Interviewer: What is the target?

Designer: A bacterial ABM domain-containing protein, possibly just one domain of it. The site spans a helical surface and a neighbouring strand.

Interviewer: The target sequence is: MVVLVAHAHIKPESLPAYLELATAMLAPSQAEEPCITYEFFQHPTDPNHIVFVEEWTTRAGLQDHFEMPHFKEFVKATAALVESSNIRIYEVAGHEDL

The starting nanobody, numbered sequentially along its chain, is: QVQLQESGGGLVQAGGSLRLSCTTSGLTSSIYDLSWFRQAPGEEREFVGAINLLSGKTDYADSVKGRFTISRDNAKNTFYLQMNSLKTEDTAVYYCAASTILGAPDEEDYDYWGQGTQVTVSS

Folding the sequences together gives this model.
């Protein structure tokens, strides 16, 4: 299992367009067989700070996601809307629900 | 700041092999694509191949498929173009480039460029 955390800092004028595009990513990403969780959130005191939190069954499944047309279209459509972004992938040895 | 520097160009006989290097520094985490382009004298710059930095998948122009291979050494911040079975029509200045978007073979989609390295293939 892998966990992906992505931070994006959106240009203020671009936030409505970015949120629309990010929302459109949810259904097709959640429909991918290796997808466990695919969500994004807005920072409570910095509305231009968006965080994606994702869980995937395997690293290979996540790498397949990066090749999907909906992912590539999202990256292309949002490239001019984002001031900065970063992605961190965690390879998970185990997890438990409390 | 993002910097790209090519090396490894030179003169080689047709049928020979050559490996180009692109040393990268200052790559931001929003850079998702590294690619090679080439330009022959009097021609437009053309796409050679790219690597998706997120998936590790490579893609190539039809004219070089099966002959050219892109690879990376993350420890050295370097990516390579291995060129085999070279032809005289492969003679060009070769450029490495970086982009914040994926799957885009057009030079306008690349924000960062190296200075180029000359490859000359003699018959």
């Amino acid at each position: 299992m892998v966990v992906l955390v992505a931070h994006a800092h959106i240009k203020p004028e671009s936030l409505p367009a970015y949120l629309e595009l990010a929302t459109a990513m949810l259904a097709p990403s959640q429909a991918e067989e290796p997808c466990i969780t695919y969500e994004f959130f807005q920072h409570p005191t910095d509305p231009n700070h968006i965080v994606f939190v994702e869980e995937w069954t395997t690293r290979a499944g996540l790498q397949d996601h990066f090749e999907m047309p909906h992912f590539k279209e999202f990256v292309k459509a949002t490239a001019a809307l984002v001031e900065s972004s970063n992605i961190r992938i965690y390879e998970v040895a185990g997890h438990e629900d409390l | 700041q993002v910097q790209l520097q090519e090396s490894g160009g030179g003169l080689v006989q047709a049928g020979g092999s050559l490996r180009l290097s692109c040393t990268t520094s200052g790559l931001t985490s929003s850079i998702y694509d590294l690619s090679w382009f080439r330009q022959a004298p009097g021609e437009e710059r053309e796409f050679v191949g790219a690597i998706n930095l997120l998936s590790g998948k490579t893609d190539y122009a039809d004219s070089v498929k099966g002959r050219f291979t892109i690879s990376r050494d993350n420890a050295k911040n370097t990516f390579y173009l291995q060129m085999n079975s070279l032809k005289t029509e492969d003679t060009a200045v070769y450029y490495c480039a970086a982009s914040t978007i994926l799957g885009a073979p057009d030079e306008e989609d690349y924000d960062y460029w190296g200075q180029g390295t000359q490859v000359t293939v003699s018959s």

What is the evidence?

Designer: All structures and outcomes here are computed predictions about the interface, not measurements.

Interviewer: Binder Ser29, in CDR1, hydrogen-bonds to target Ser85's backbone and rests against Asn86. Lys57, in CDR2, salt-bridges target Glu67. Would Ser29 to Gln with Lys57 to Asn raise or lower predicted binding?

Designer: Lower it sharply, leaving no reliable pose. Losing the charge pair could matter, but neither mutation is isolated.

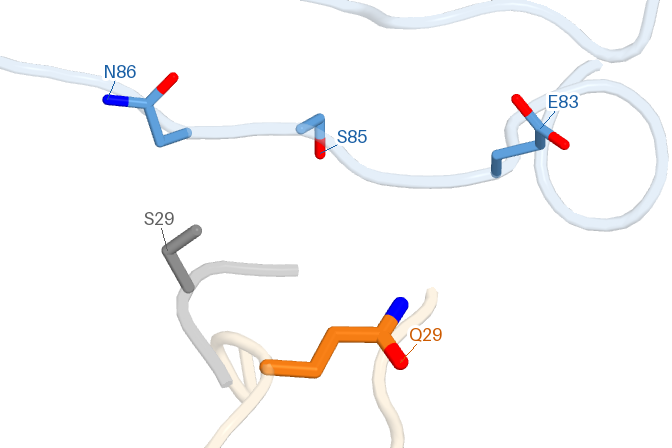
Ser29 to Gln overlaid near target Ser85 and Asn86, with the old side chain gray, the new orange and target residues blue. Here and below, any dashes link polar atoms that lie close in one sampled model; the description keeps to bonds found in a majority of the models.

Interviewer: Binder Ser55 hydrogen-bonds to target Glu67 and, through its backbone, Gln63. Ile101, in CDR3, leans on target Lys76. Does Ser55 to Arg with Ile101 to Leu strengthen or weaken the grip?

Designer: It greatly weakens the predicted grip, and docking becomes uncertain. Arginine may be too bulky here.

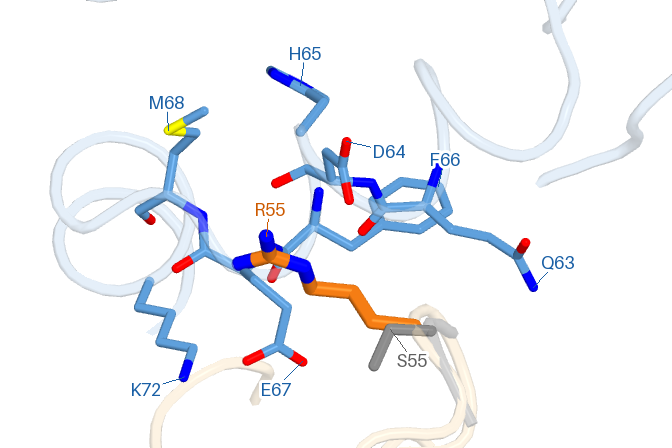
Ser55 to Arg overlaid near target Gln63 and Glu67.

Interviewer: Binder Leu54 nestles against target Phe66, Phe71 and Ile87. With Leu54 to Arg and Ser29 to Leu, beside target Ser85, is the complex more or less stable?

Designer: Far less stable in the model, with no convincing placement. A charge probably suits that greasy patch poorly, though Leu29 may contribute.

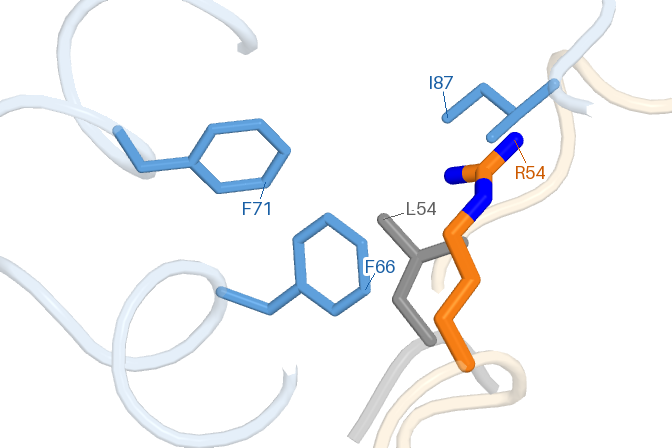
Leu54 to Arg overlaid near target Phe66, Phe71 and Ile87.

Interviewer: Does Ser55 to Thr alone, beside target Gln63 and Glu67, retain, exceed or fall short of the parent sequence's binding?

Designer: It falls far short in the prediction, without a dependable pose. The hydroxyl survives, so the added methyl may crowd the site or strain the loop.

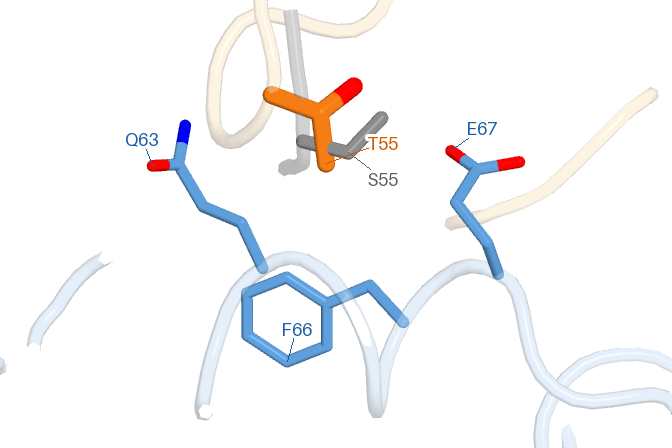
Ser55 to Thr near target Gln63, Phe66 and Glu67.

Interviewer: Binder Ser30 grazes target Ser85. Is Ser30 to Thr with Ser55 to Lys, facing target Glu67, bad news?

Designer: Yes, very bad for predicted binding, and the pose is unresolved. Position 55 seems to need smallness more than a complementary charge.

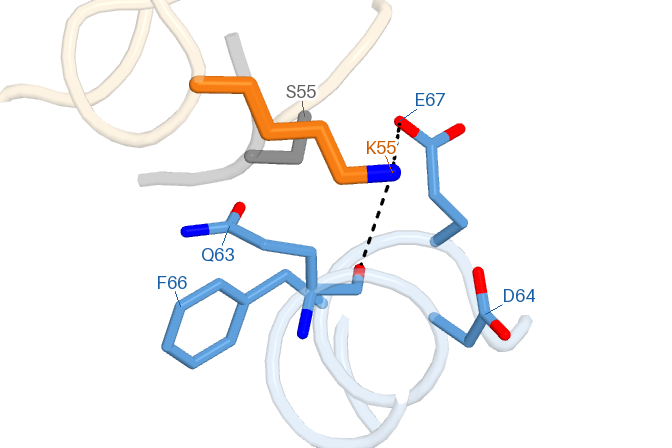
Ser55 to Lys near target Gln63, Asp64 and Glu67.

Interviewer: Binder Tyr32 contacts target Val75 and Ile87 and hydrogen-bonds to Ser85. Leu102 lies against target Phe71 and Lys72. Does Tyr32 to Glu with Leu102 to Arg at least match the parent sequence?

Designer: No, it is predicted far below, with no trustworthy pose. Both put charges beside nonpolar surfaces, and Lys72 could repel arginine.

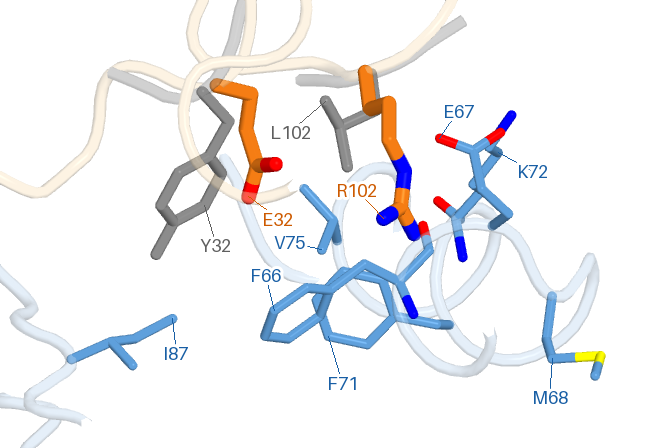
Tyr32 to Glu and Leu102 to Arg overlaid near target Phe71, Lys72, Val75 and Ile87.

Interviewer: Would Ser29 to His, at the target's strand, with Leu102 to Met, at Phe71, raise or lower binding?

Designer: Lower it greatly, the model suggests, and placement is unclear. Histidine's bulk or methionine's flexibility could be responsible.

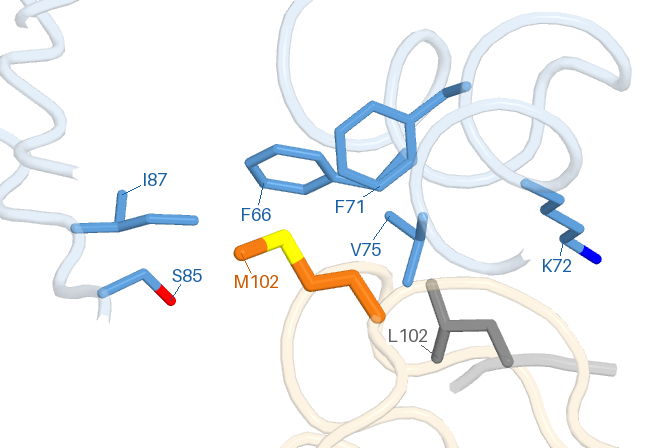
Leu102 to Met overlaid near target Phe71 and Lys72.

Interviewer: Binder Gly56 has no steady target contact. What does Gly56 to Gln do to the grip?

Designer: It strengthens the predicted grip and joins the parent sequence. Gln56 only brushes target Gln63, but binder Asn52 gains a hydrogen bond to target Phe66's backbone. Replacing flexible glycine may settle CDR2.

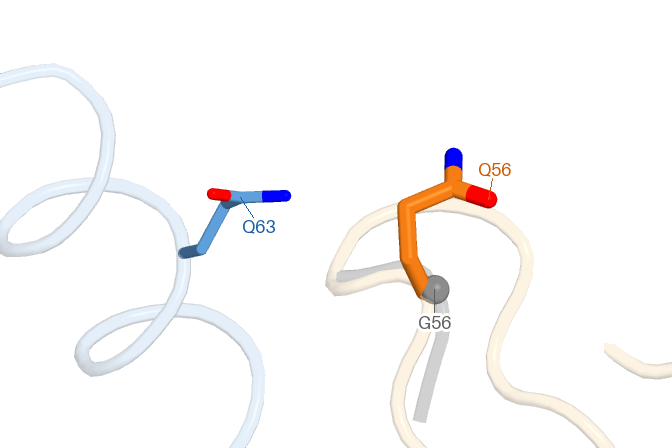
Gly56 to Gln near target Gln63.

Interviewer: Binder Asn52 now bonds to target Phe66 and Glu67, while Gly103 skims Lys72. How stable is the complex with Asn52 to Thr and Gly103 to Trp?

Designer: Much less stable, as modelled, with no credible pose. Threonine may not reach both partners, or tryptophan may not fit.

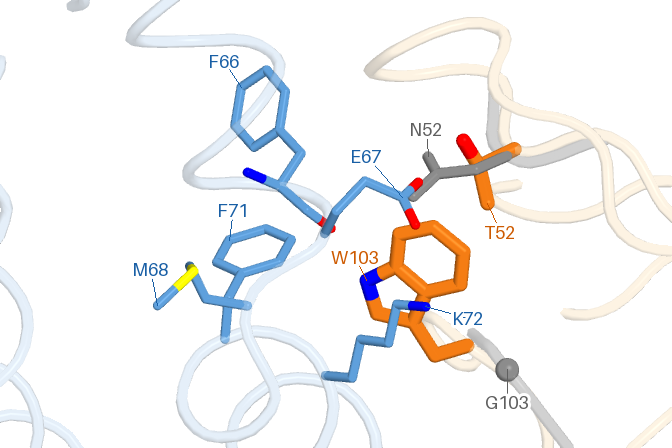
Asn52 to Thr and Gly103 to Trp overlaid near target Phe66, Glu67 and Lys72.

Interviewer: Binder Thr100 lightly touches target Val75 and Ala79. How does Thr100 to Asn with Ser29 to Asn, at the Ser85 hydrogen bond, compare?

Designer: It exceeds the parent sequence in predicted binding, so both carry forward. Asn29 loses that bond and merely grazes Ser85 and Asn86, while Asn100 keeps its light contacts. Nothing there explains the gain.

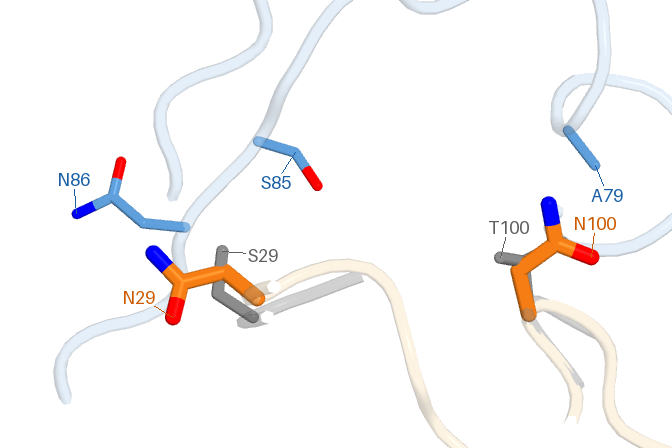
Ser29 to Asn and Thr100 to Asn near target Ala79, Ser85 and Asn86.

Interviewer: Is Leu102 to Val, against target Phe71 and Lys72, bad news?

Designer: Neither good nor bad in the prediction, and it isn't kept. Valine loses Phe71 but holds Lys72, which apparently suffices here.

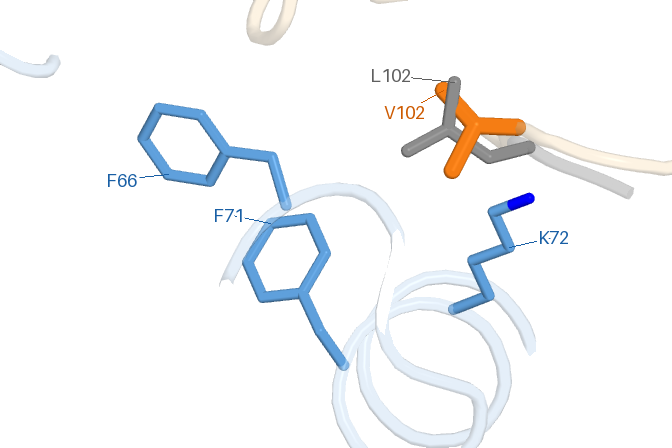
Leu102 to Val near target Phe71 and Lys72.

Interviewer: Does Ile101 to Leu alone, against target Lys76, meet the parent sequence's standard?

Designer: Yes, it roughly matches the predicted binding, though Ile101 stays. Leucine also lies along Lys76, probably on its hydrocarbon stem. That points to Arg55 as the earlier pairing's problem.

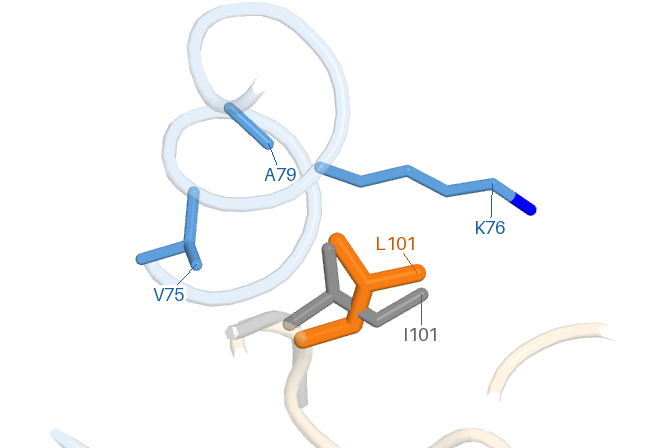
Ile101 to Leu near target Val75, Lys76 and Ala79.

Interviewer: Binder Ser55 sits against target Gln63 and Glu67, and Ile101 against Lys76. Would Ser55 to Leu with Ile101 to Thr raise or lower binding?

Designer: Lower it steeply, by prediction, with no settled pose. Every replacement tried at 55 is larger than serine, though Thr101 could also cost nonpolar contact.

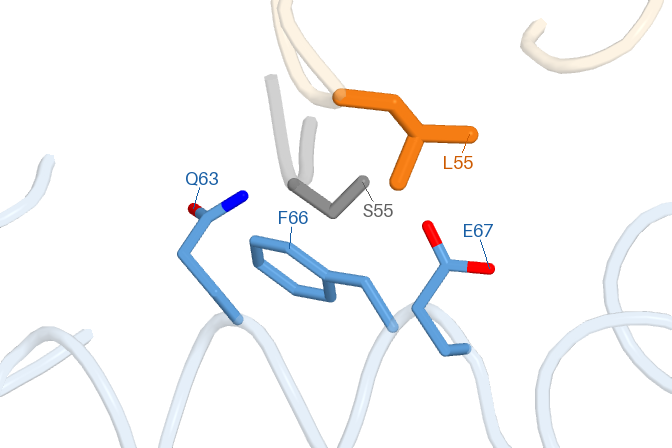
Ser55 to Leu near target Gln63, Phe66 and Glu67.

Interviewer: Binder Asn29 grazes the target's strand and Leu102 meets Phe71 and Lys72. Does Asn29 to Ser with Leu102 to Val change the grip?

Designer: The predicted grip is essentially unchanged, so the parent sequence stands. Ser29 regains its Ser85 bond and Asn86 contact, while Val102 meets only Lys72. Serine and asparagine seem interchangeable, hinting that Asn100 mattered earlier.

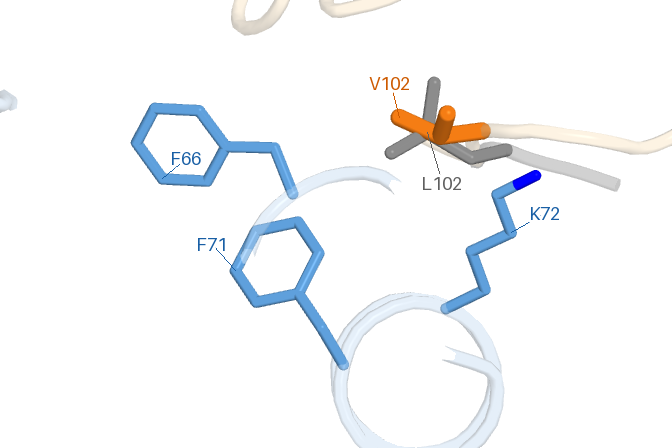
Leu102 to Val near target Phe66, Phe71 and Lys72.

Interviewer: With Asn29 to Leu alone, beside target Ser85 and Asn86, is the complex more or less stable?

Designer: Far less stable, as computed. Leucine rests against Asn86, but its side chain cannot hydrogen-bond, which probably suits this polar edge badly.

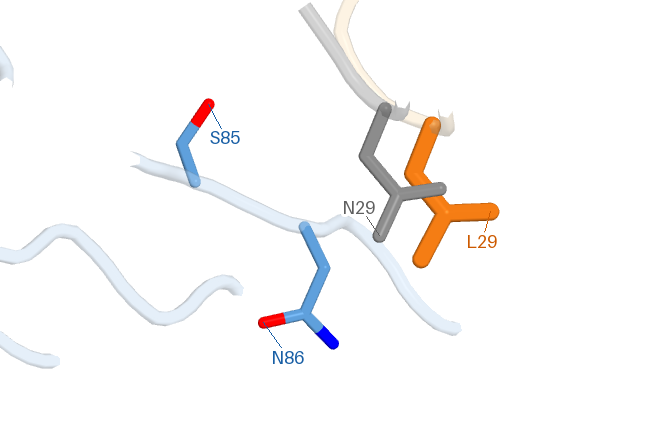
Asn29 to Leu near target Ser85 and Asn86.

Interviewer: Binder Ile101 and Leu102 cover target Lys76, Phe71 and Lys72. Does Ile101 to Gln with Leu102 to Met retain binding?

Designer: Predicted binding falls far short, and no clear pose emerges. These positions may prefer branched, nonpolar side chains to flexible ones.

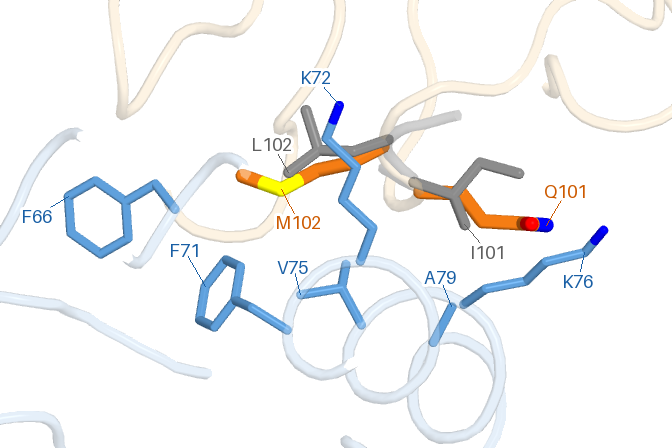
Ile101 to Gln and Leu102 to Met near target Phe71, Lys72 and Lys76.

Interviewer: Is Asn29 to Ile, by target Ser85, with Leu54 to Val, on the phenylalanine patch, bad news?

Designer: Yes, predicted binding drops heavily and the pose is doubtful. Valine may be too short, but a greasy residue at 29 could be enough.

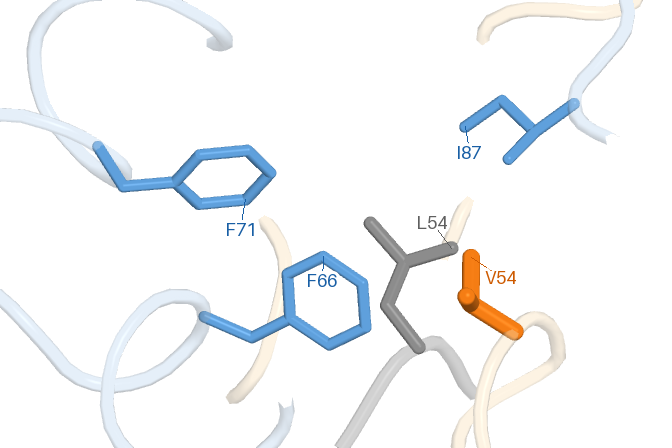
Leu54 to Val near target Phe66, Phe71 and Ile87.

Interviewer: Binder Tyr32 contacts target Val75 and hydrogen-bonds to Ser85, while Thr58 has no steady partner. Does Tyr32 to Lys with Thr58 to Pro hold up against the parent sequence?

Designer: Yes, it surpasses it in the prediction and takes its place. Lys32 only skims Val75 and Ser85, and Pro58 has no steady contact. Binder Asn29 gains a bond to Ser85's backbone, while Leu54 loses target Ile87. Proline might stiffen CDR2, but neither mutation can take sole credit.

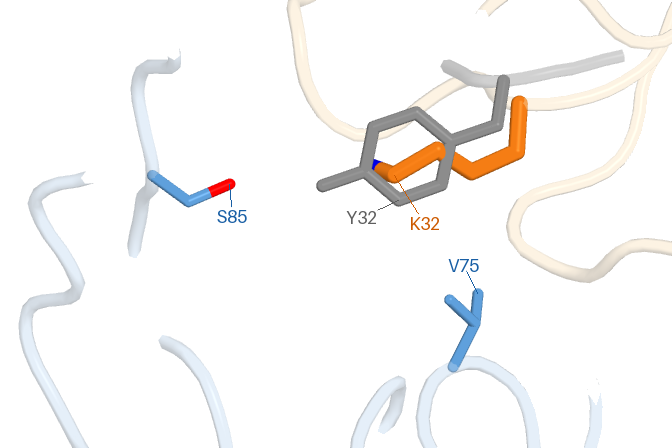
Tyr32 to Lys near target Val75 and Ser85.

Interviewer: Would Ile101 to Leu with Leu102 to Val, over target Lys76, Phe71 and Lys72, raise or lower binding?

Designer: Lower it, the prediction says, so neither stays. Leu101 meets Val75 and Lys76, and Val102 keeps both partners, so contacts don't explain the drop. Mutations tolerated singly need not be tolerated together in a changed parent sequence.

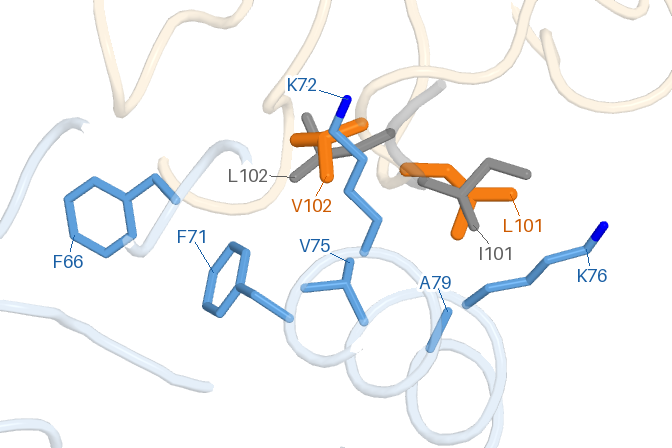
Ile101 to Leu and Leu102 to Val near target Phe71, Lys72, Val75 and Lys76.

Interviewer: Which design comes out best?

Designer: The one with Ser29 to Asn, Tyr32 to Lys, Gly56 to Gln, Thr58 to Pro and Thr100 to Asn. It is predicted to bind far better than the start, with moderate confidence in its interface.

Its sequence is: QVQLQESGGGLVQAGGSLRLSCTTSGLTNSIKDLSWFRQAPGEEREFVGAINLLSQKPDYADSVKGRFTISRDNAKNTFYLQMNSLKTEDTAVYYCAASNILGAPDEEDYDYWGQGTQVTVSS

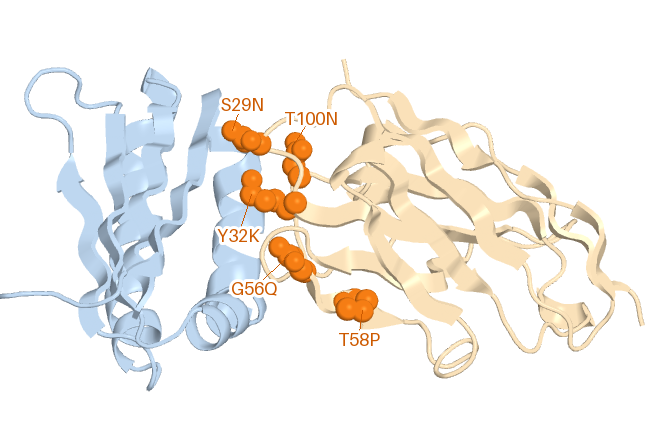
The final complex, target pale blue and binder pale orange, with changed side chains as orange spheres.

Interviewer: What does this target want from a binder?

Designer: The predictions favor a polar CDR2 network around target Glu67. Binder Asn52 bonds to Glu67 and Phe66's backbone, Ser55 bonds to Gln63 and Glu67, and Lys57 rests on Glu67 while salt-bridging Asp64.

They also favor branched, nonpolar side chains: binder Leu54 on target Phe66 and Phe71, Ile101 on Lys76, and Leu102 on Phe71 and Lys72. Binder position 29 suits serine or asparagine, which can reach target Ser85's backbone.

They disfavor anything larger than serine at 55 and greasy residues at 29. Arginine at 54 or 102 also looks risky, though it appears only in paired mutations. The predicted gains come from the rim, so that is the place to explore while preserving the central contacts.